Scientist: The target is a bacterial GIY-YIG domain-containing protein: MIRLGSLAGYAFSGPRLLAGWAPPAEPGVYAILYKPEPERERYAVVYVGHADDLTAEGLPLRHPRAHCWTQRAGGKWRLHVATLSIPGGTRGHREMVAEELISMYTPHCNAERYDGSWREEWIL

The starting antibody Fv, numbered sequentially along each chain, is: VH: QVQLQESGPGLVKPSQTLSLTCSFSGFSLDNEYASVGWIRQPSGKGLEWLAHIFRYDYKFYNPSLKSRLTISKDTSKNQVSLKITSVTAADTAVYFCAHHNGEESPFDYWGQGTLVTVSS VL: DIQMTQSTSSLSASVGDRVTITCRASQSVRKYLNWYQQKPGKAVKLLIYYASKLQSGVPSRFSGSGSGTDYTLTISSLQQEDFATYFCQQNYNDHSTFGQGTKLEIK

A model of the two together, with the target as the first chain:
Amino acid sequence: MIRLGSLAGYAFSGPRLLAGWAPPAEPGVYAILYKPEPERERYAVVYVGHADDLTAEGLPLRHPRAHCWTQRAGGKWRLHVATLSIPGGTRGHREMVAEELISMYTPHCNAERYDGSWREEWIL
Amino acid sequence: QVQLQESGPGLVKPSQTLSLTCSFSGFSLDNEYASVGWIRQPSGKGLEWLAHIFRYDYKFYNPSLKSRLTISKDTSKNQVSLKITSVTAADTAVYFCAHHNGEESPFDYWGQGTLVTVSS
Amino acid sequence: DIQMTQSTSSLSASVGDRVTITCRASQSVRKYLNWYQQKPGKAVKLLIYYASKLQSGVPSRFSGSGSGTDYTLTISSLQQEDFATYFCQQNYNDHSTFGQGTKLEIK
């Protein structure tokens, strides 16, 4: 479990190695993470997304932004995923959670235009 | 105990396809951190990584050889296979398979290797 | 691709010596750097991973250090069984690469 967000935050399941994980057929919020310092259990948030069906996003490595994640982390082996299920939640609820986390962490790979010159991610 | 063993043809003629099989025990590819890779070593030379494969068929290839390589697995048999097409004398080497443990760990357990010679 | 260079291809030493083997990466590998031992007729053996972590079952006379592009393997007091070839390897990016090896021979 990893907590994302302010204070108490949201209890995400994971982190799990992205290349060894398969998305469940369920709605969710997901965060793509990596460790900036390999010796520490500290993660940087590189992307936040949400879906009505996590299997429809191209997760793990056919996602439209997977190239951005890989460049930022150094390689696909560095990538992790954490997921949040919101039982009984709606698309609007998942959107609100995702937007809160994007606003807080400003993940590099959520930028509307990607060119590799964006600012440093916040480190967890 | 993690164990890996390579099997291969020994001798292959130029232009043919080289097929290798890695049989393993003591772990399963049905694990998010486990993968199996192939490394080769020409006589008197260094080690060259070829490919590796994860449990959901995520595959990584040496870019200089990618057009000639195919890695696959048979989870029910605990086997990983490698094919190299259009072989030449430059493909003569000892071929190793090795267990790769995810994010931090390298190739932590290796097979003994199998010699493949490409000769007419 | 990240090139791994071991500048010394062969090194002579005596039992009891302190031996240092170096490895340089063409760009930072952020401590995703591993060391292997190879002896004729034996399986390749992992010694050090993550730059400095000792693999289980490896004697404590082996140690690793370094960061960024420069890494070292140290054998604090060389034993007879340590005469072998040593390889560094990076697994930072998707395209793993090895150094060319350093053969450690009896002086």
């Amino acid at each position: 479990m990893i907590r994302l967000g302010s204070l108490a935050g949201y209890a995400f399941s994971g982190p799990r190695l992205l290349a060894g994980w398969a998305p469940p057929a369920e709605p969710g919020v997901y965060a793509i993470l990596y460790k900036p310092e390999p010796e520490r259990e500290r993660y940087a948030v590189v992307y936040v997304g949400h879906a009505d069906d996590l299997t429809a996003e191209g997760l793990p490595l056919r996602h439209p932004r997977a190239h951005c994640w890989t460049q930022r982390a150094g390689g696909k082996w560095r990538l992790h995923v954490a997921t949040l299920s919101i039982p009984g939640g709606t698309r609007g609820h998942r959107e609100m959670v995702a937007e809160e986390l994007i606003s807080m962490y400003t993940p590099h790979c959520n930028a509307e235009r990607y060119d590799g010159s964006w600012r440093e991610e916040w480190i967890l | 105990q993690v164990q890996l063993q390579e099997s291969g043809p020994g001798l292959v003629k130029p232009s043919q396809t080289l097929s290798l099989t890695c049989s393993f025990s003591g772990f399963s590819l049905d694990n998010e951190y486990a993968s199996v890779g192939w490394i080769r070593q020409p006589s008197g030379k260094g080690l060259e990584w070829l490919a590796h494969i994860f449990r959901y068929d995520y595959k990584f290839y040496n870019p200089s050889l990618k057009s000639r390589l195919t890695i696959s697995k048979d989870t029910s048999k605990n086997q990983v296979s490698l094919k190299i097409t259009s072989v030449t004398a430059a493909d003569t080497a000892v071929y190793f398979c090795a267990h790769h443990n995810g994010e931090e760990s390298p190739f932590d357990y290796w097979g003994q290797g199998t010699l493949v010679t490409v000769s007419s | 691709d990240i090139q791994m260079t071991q500048s010394t291809s062969s090194l002579s030493a005596s039992v009891g010596d302190r031996v240092t083997i170096t490895c340089r990466a063409s760009q930072s590998v952020r401590k995703y750097l591993n060391w292997y031992q190879q002896k004729p007729g034996k399986a390749v053996k992992l010694l050090i991973y993550y730059a400095s972590k000792l693999q289980s079952g490896v004697p404590s006379r082996f140690s690793g250090s370094g960061s960024g592009t420069d890494y070292t393997l140290t054998i604090s007091s060389l034993q007879q069984e340590d005469f072998a070839t040593y390889f560094c390897q990076q697994n930072y990016n998707d395209h793993s690469t090895f150094g060319q090896g350093t053969k450690l021979e009896i002086k």

All structures and outcomes here are computed predictions, with no experimental confirmation.

What happens with VH Phe54→Val and VL Asn91→Gln?

Colleague: The pair is far inferior to the start by the score. VH Phe54 rests against target Ala19 and Trp77, and the VL Asn91 backbone hydrogen-bonds to target Arg78. Valine may be too small to replace the ring, but the variant has no reliable pose, and either change could be responsible.

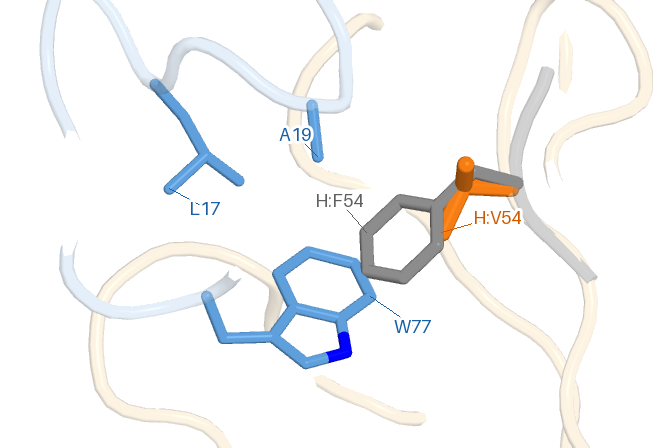
VH Phe54→Val beside target Leu17, Ala19 and Trp77, with the old side chain gray, the new one orange and target residues blue. In every panel, a dashed line is a polar contact in that particular model; only those that persist from model to model count as bonds in the text.

Scientist: And VL Tyr32→Trp?

Colleague: It is superior by the score and becomes the working design. Both rings lie against target Pro38 and Arg78, and the broader indole probably covers them better. VL Asn91 also gains contact with target Trp77, though VH Arg55 loses a hydrogen bond.

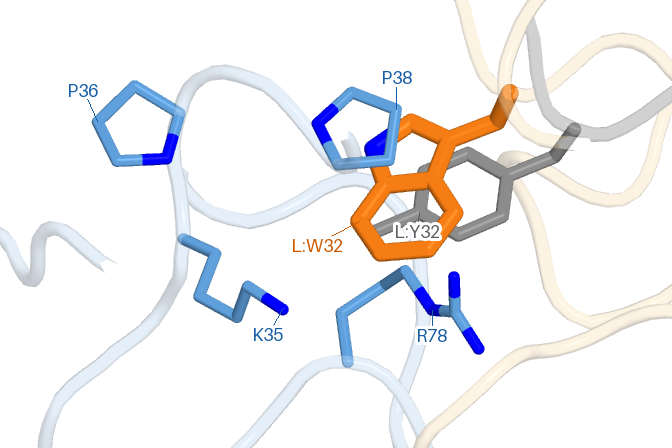
VL Tyr32→Trp with target Pro38 and Arg78.

Scientist: What about VH His100→Tyr?

Colleague: The score is about level, so histidine stays. Either ring sits against target Trp77, and an added contact between VL Ser96 and that tryptophan brings no evident benefit.

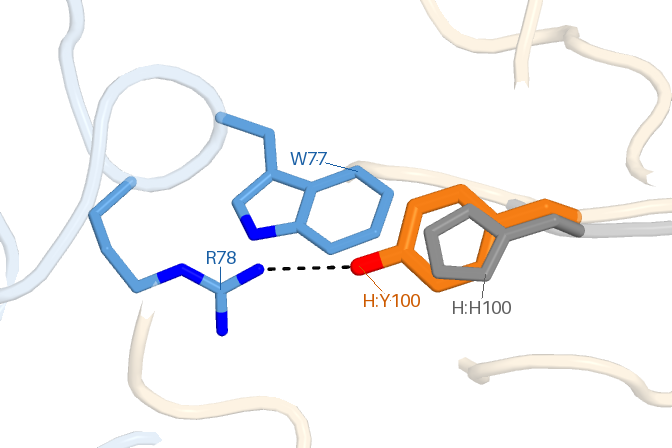
VH His100→Tyr near target Trp77 and Arg78.

Scientist: How do VH Tyr33→Glu, VH Tyr56→Thr and VL Asn91→Leu fare?

Colleague: Together they are superior by the score, and all carry forward. VH Thr56 keeps tyrosine's contacts with target Gly20, Trp21 and Ala22, while its short hydroxyl side chain hydrogen-bonds to the target Ala19 backbone. VH Glu33 gives up packing against target Leu17, and VL Leu91 preserves asparagine's contacts. The new bond may help, but this step isolates no single change.

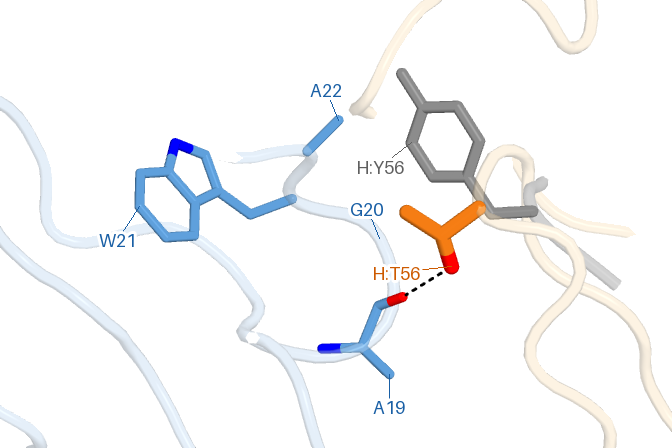
VH Tyr56→Thr alongside target Ala19 through Ala22.

Scientist: What of VH Phe60→Leu with VH His100→Tyr?

Colleague: By the score this is far superior, and both join the working design. VH Leu60 lets go of target Lys76 but stays on Trp77. VH Tyr100 adds a hydrogen bond to that tryptophan's backbone, and VH Trp49 now touches the same residue. Since tyrosine alone made little difference earlier, the gain may come from leucine, or from tyrosine in its altered surroundings.

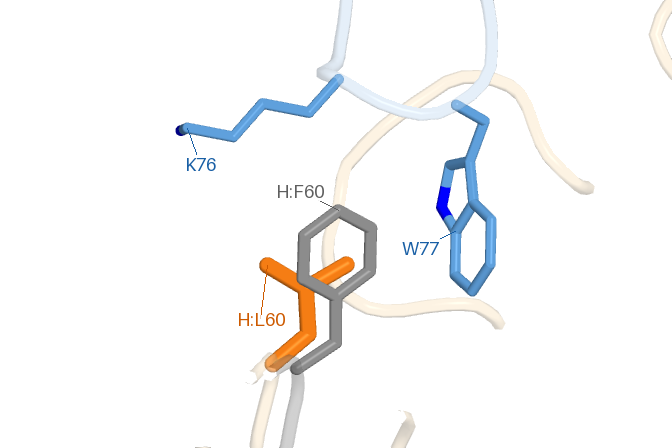
VH Phe60→Leu with target Lys76 and Trp77.

Scientist: And VH Phe54→Tyr plus VL Tyr92→Trp?

Colleague: That step is inferior by the score and is dropped. VL Trp92 extends its contacts to target Ala73, but VH Tyr54 loses target Trp77 while keeping Leu17 and Ala19. A hydroxyl may suit that nonpolar patch poorly, though the bulkier VL ring could also contribute.

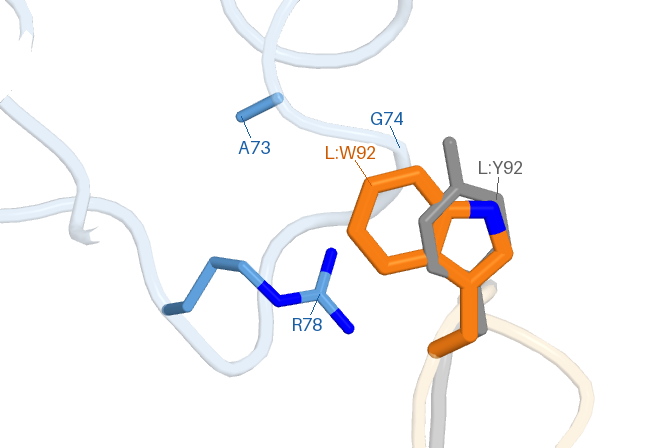
VL Tyr92→Trp near target Ala73, Gly74 and Arg78.

Scientist: How about VH Tyr100→Ile and VL Tyr92→Gln?

Colleague: They are far inferior by the score, so both tyrosines stay. Isoleucine still touches target Trp77 but has no hydroxyl for its backbone. Glutamine only grazes the loop where VL Tyr92 lies against target Gly74 and Arg78. Either loss could matter.

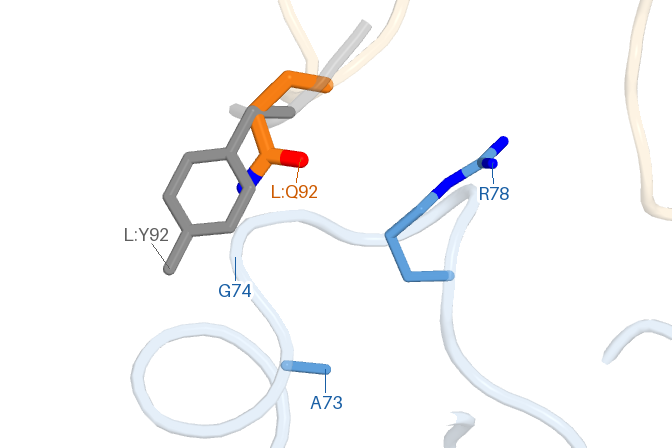
VL Tyr92→Gln with target Ala73, Gly74 and Arg78.

Scientist: What does VH Tyr58→Arg do?

Colleague: It leaves the design far inferior by the score and is discarded. Tyrosine leans on target Leu61 and Lys76, so arginine plausibly sacrifices ring packing and brings positive charge near the lysine. With no dependable pose, that remains inference.

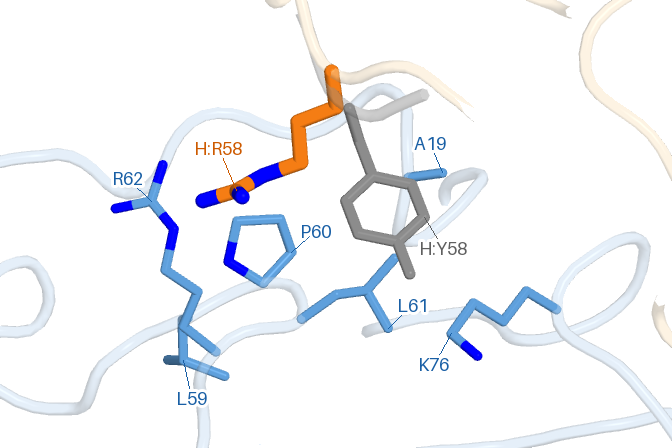
VH Tyr58→Arg laid onto the earlier pose, near target Leu61 and Lys76.

Scientist: And VH Thr56→Ile?

Colleague: Isoleucine is inferior by the score, so threonine remains. Isoleucine reaches target Ala22 and Pro60 but cannot hydrogen-bond to the Ala19 backbone, and VH Tyr100 loses its bond too. The new nonpolar contacts apparently fail to compensate.

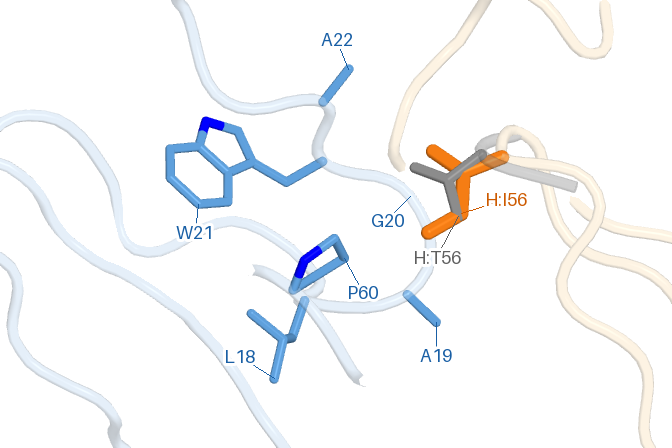
VH Thr56→Ile among target Ala19, Gly20, Ala22 and Pro60.

Scientist: Suppose VH Phe54→Tyr, VH Thr56→Asn and VH Tyr100→Trp come together?

Colleague: The combination is far inferior by the score, and none is kept. It alters the side chains that hydrogen-bond to target Ala19 and Trp77, plus the ring touching both. The complex cannot be placed with confidence, so contacts cannot identify the cause.

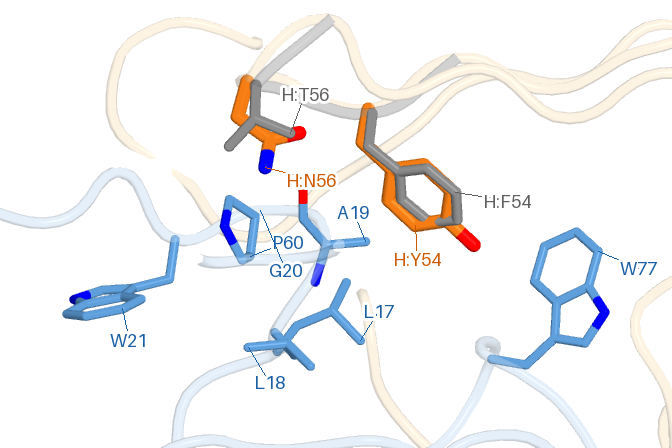
VH Thr56→Asn and Phe54→Tyr laid onto the earlier pose, near target Leu17, Ala19 and Trp77.

Scientist: What about VL Lys53→Leu, VL Asn93→Ser and VL Asp94→Tyr?

Colleague: By the score they are far inferior to the working design, which stands. VL Lys53 meets target Glu39, the VL Asn93 backbone bonds to target Trp77, and VL Asp94 forms a salt bridge with target Lys76. Removing complementary charges may hurt, but the new pose is too uncertain to tell.

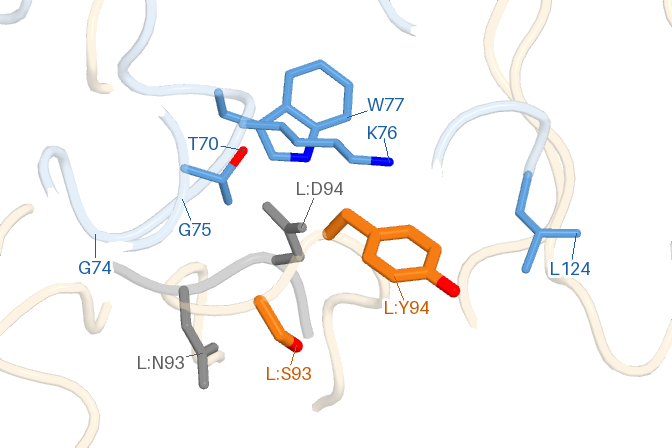
VL Asp94→Tyr and Asn93→Ser beside target Gly75, Lys76 and Trp77.

Scientist: And VH Arg55→Lys with VL Asn93→Met?

Colleague: This pair is far inferior by the score and is set aside. Lysine still touches target Gly20 but lacks arginine's hydrogen bond to its backbone. Methionine retains the backbone bond to target Trp77 and adds contact with Gly74, while VL Lys31 loses its salt bridge to target Glu39. The cost may be spread across both chains.

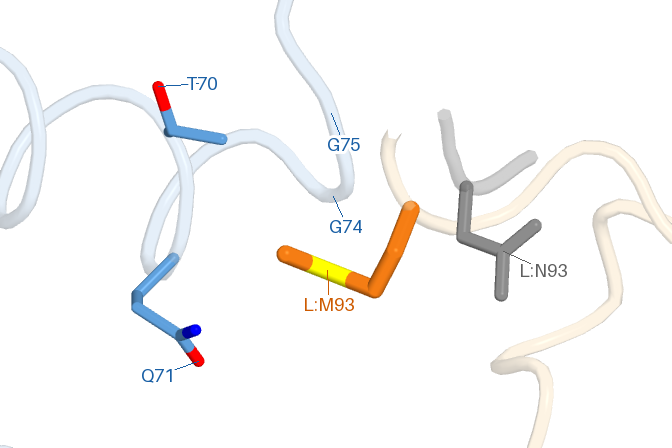
VL Asn93→Met near target Thr70, Gly74 and Gly75.

Scientist: How do VH Tyr58→Phe, VH Tyr100→Phe and VL Leu91→Gln compare?

Colleague: They come out inferior by the score and are not retained. VH Phe58 and VL Gln91 keep their predecessors' contacts, whereas VH Phe100 touches target Trp77 without bonding to its backbone. That missing hydroxyl is a plausible cause, though not an isolated one.

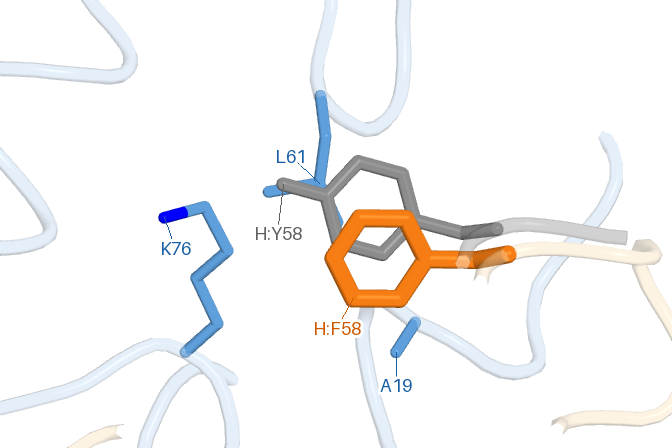
VH Tyr58→Phe with target Ala19, Leu61 and Lys76.

Scientist: What about VH Thr56→Pro?

Colleague: Proline is far inferior by the score, and threonine stays. No trustworthy pose emerges, but proline lacks the hydroxyl that bonds to target Ala19, and its rigid ring may distort the binder's loop.

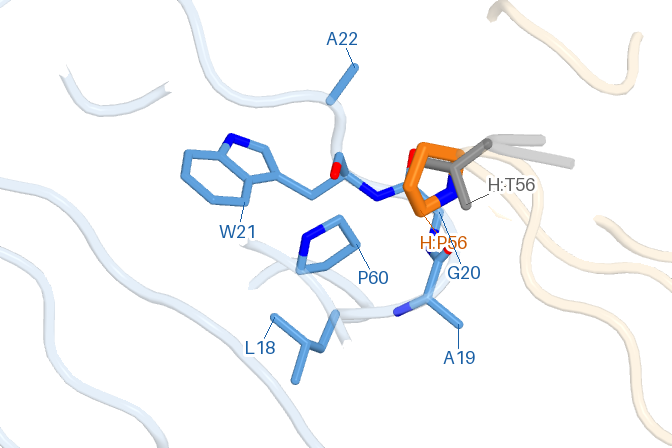
VH Thr56→Pro laid onto the earlier pose, beside target Ala19, Gly20 and Trp21.

Scientist: And VL Arg30→Thr with VL Tyr92→Asp?

Colleague: The result is far inferior by the score, so neither carries forward. VL Arg30 only brushes target Pro38, whereas threonine hydrogen-bonds to target Arg78, and aspartate forms a salt bridge there. Yet tyrosine's packing against target Gly74 and Arg78 disappears, as does the VH Tyr100 hydrogen bond. The new polar contacts seem a poor exchange.

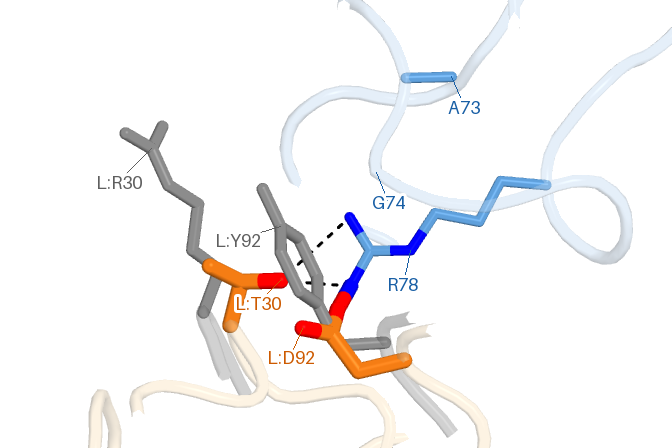
VL Tyr92→Asp and Arg30→Thr near target Ala73, Gly74 and Arg78.

Scientist: What happens with VH Glu32→Arg?

Colleague: It is far inferior by the score, and glutamate stays. A salt bridge with target Arg16 gives way to two neighbouring positive charges, which probably repel, and contact with target Gly20 and Trp21 is lost.

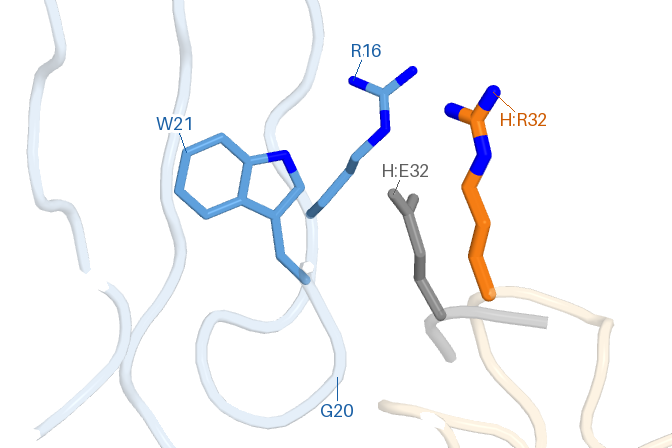
VH Glu32→Arg with target Arg16, Gly20 and Trp21.

Scientist: Which design is best overall?

Colleague: The one carrying VH Tyr33→Glu, Tyr56→Thr, Phe60→Leu and His100→Tyr, with VL Tyr32→Trp and Asn91→Leu. It is far superior to the start by the score, with a confidently predicted interface: VH: QVQLQESGPGLVKPSQTLSLTCSFSGFSLDNEEASVGWIRQPSGKGLEWLAHIFRTDYKLYNPSLKSRLTISKDTSKNQVSLKITSVTAADTAVYFCAHYNGEESPFDYWGQGTLVTVSS VL: DIQMTQSTSSLSASVGDRVTITCRASQSVRKWLNWYQQKPGKAVKLLIYYASKLQSGVPSRFSGSGSGTDYTLTISSLQQEDFATYFCQQLYNDHSTFGQGTKLEIK

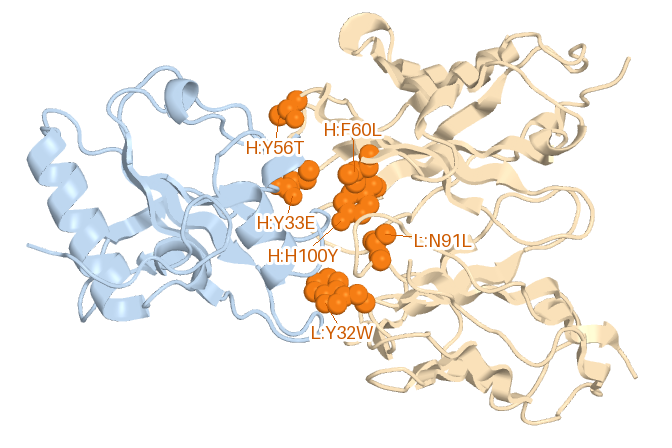
The whole final complex, with the target pale blue, the binder pale orange and side chains differing from the start as orange spheres.

Scientist: So what does this target want from a binder?

Colleague: The predictions favor surrounding target Trp77 with aromatic and aliphatic side chains, including VH Phe54, Leu60 and Tyr100 and VL Leu91. They favor hydrogen-bond donors for the target's backbone: VH Thr56 for target Ala19, VH Arg55 for target Gly20 and VH Tyr100 for target Trp77. Broad rings suit the neighbouring surface, with VL Trp32 and Tyr92 against target Arg78, and VH Tyr58 against target Leu61 and Lys76. The acidic VH Glu32 and VL Asp94 complement target Arg16 and Lys76, respectively.

The clearest things to avoid, judging from single changes, are arginine in place of VH Glu32 or Tyr58, and isoleucine or proline in place of VH Thr56. Combined changes argue, less directly, against replacing VH Phe54, removing the VH Tyr100 hydroxyl, or trading the VL Tyr92 ring for a smaller polar side chain.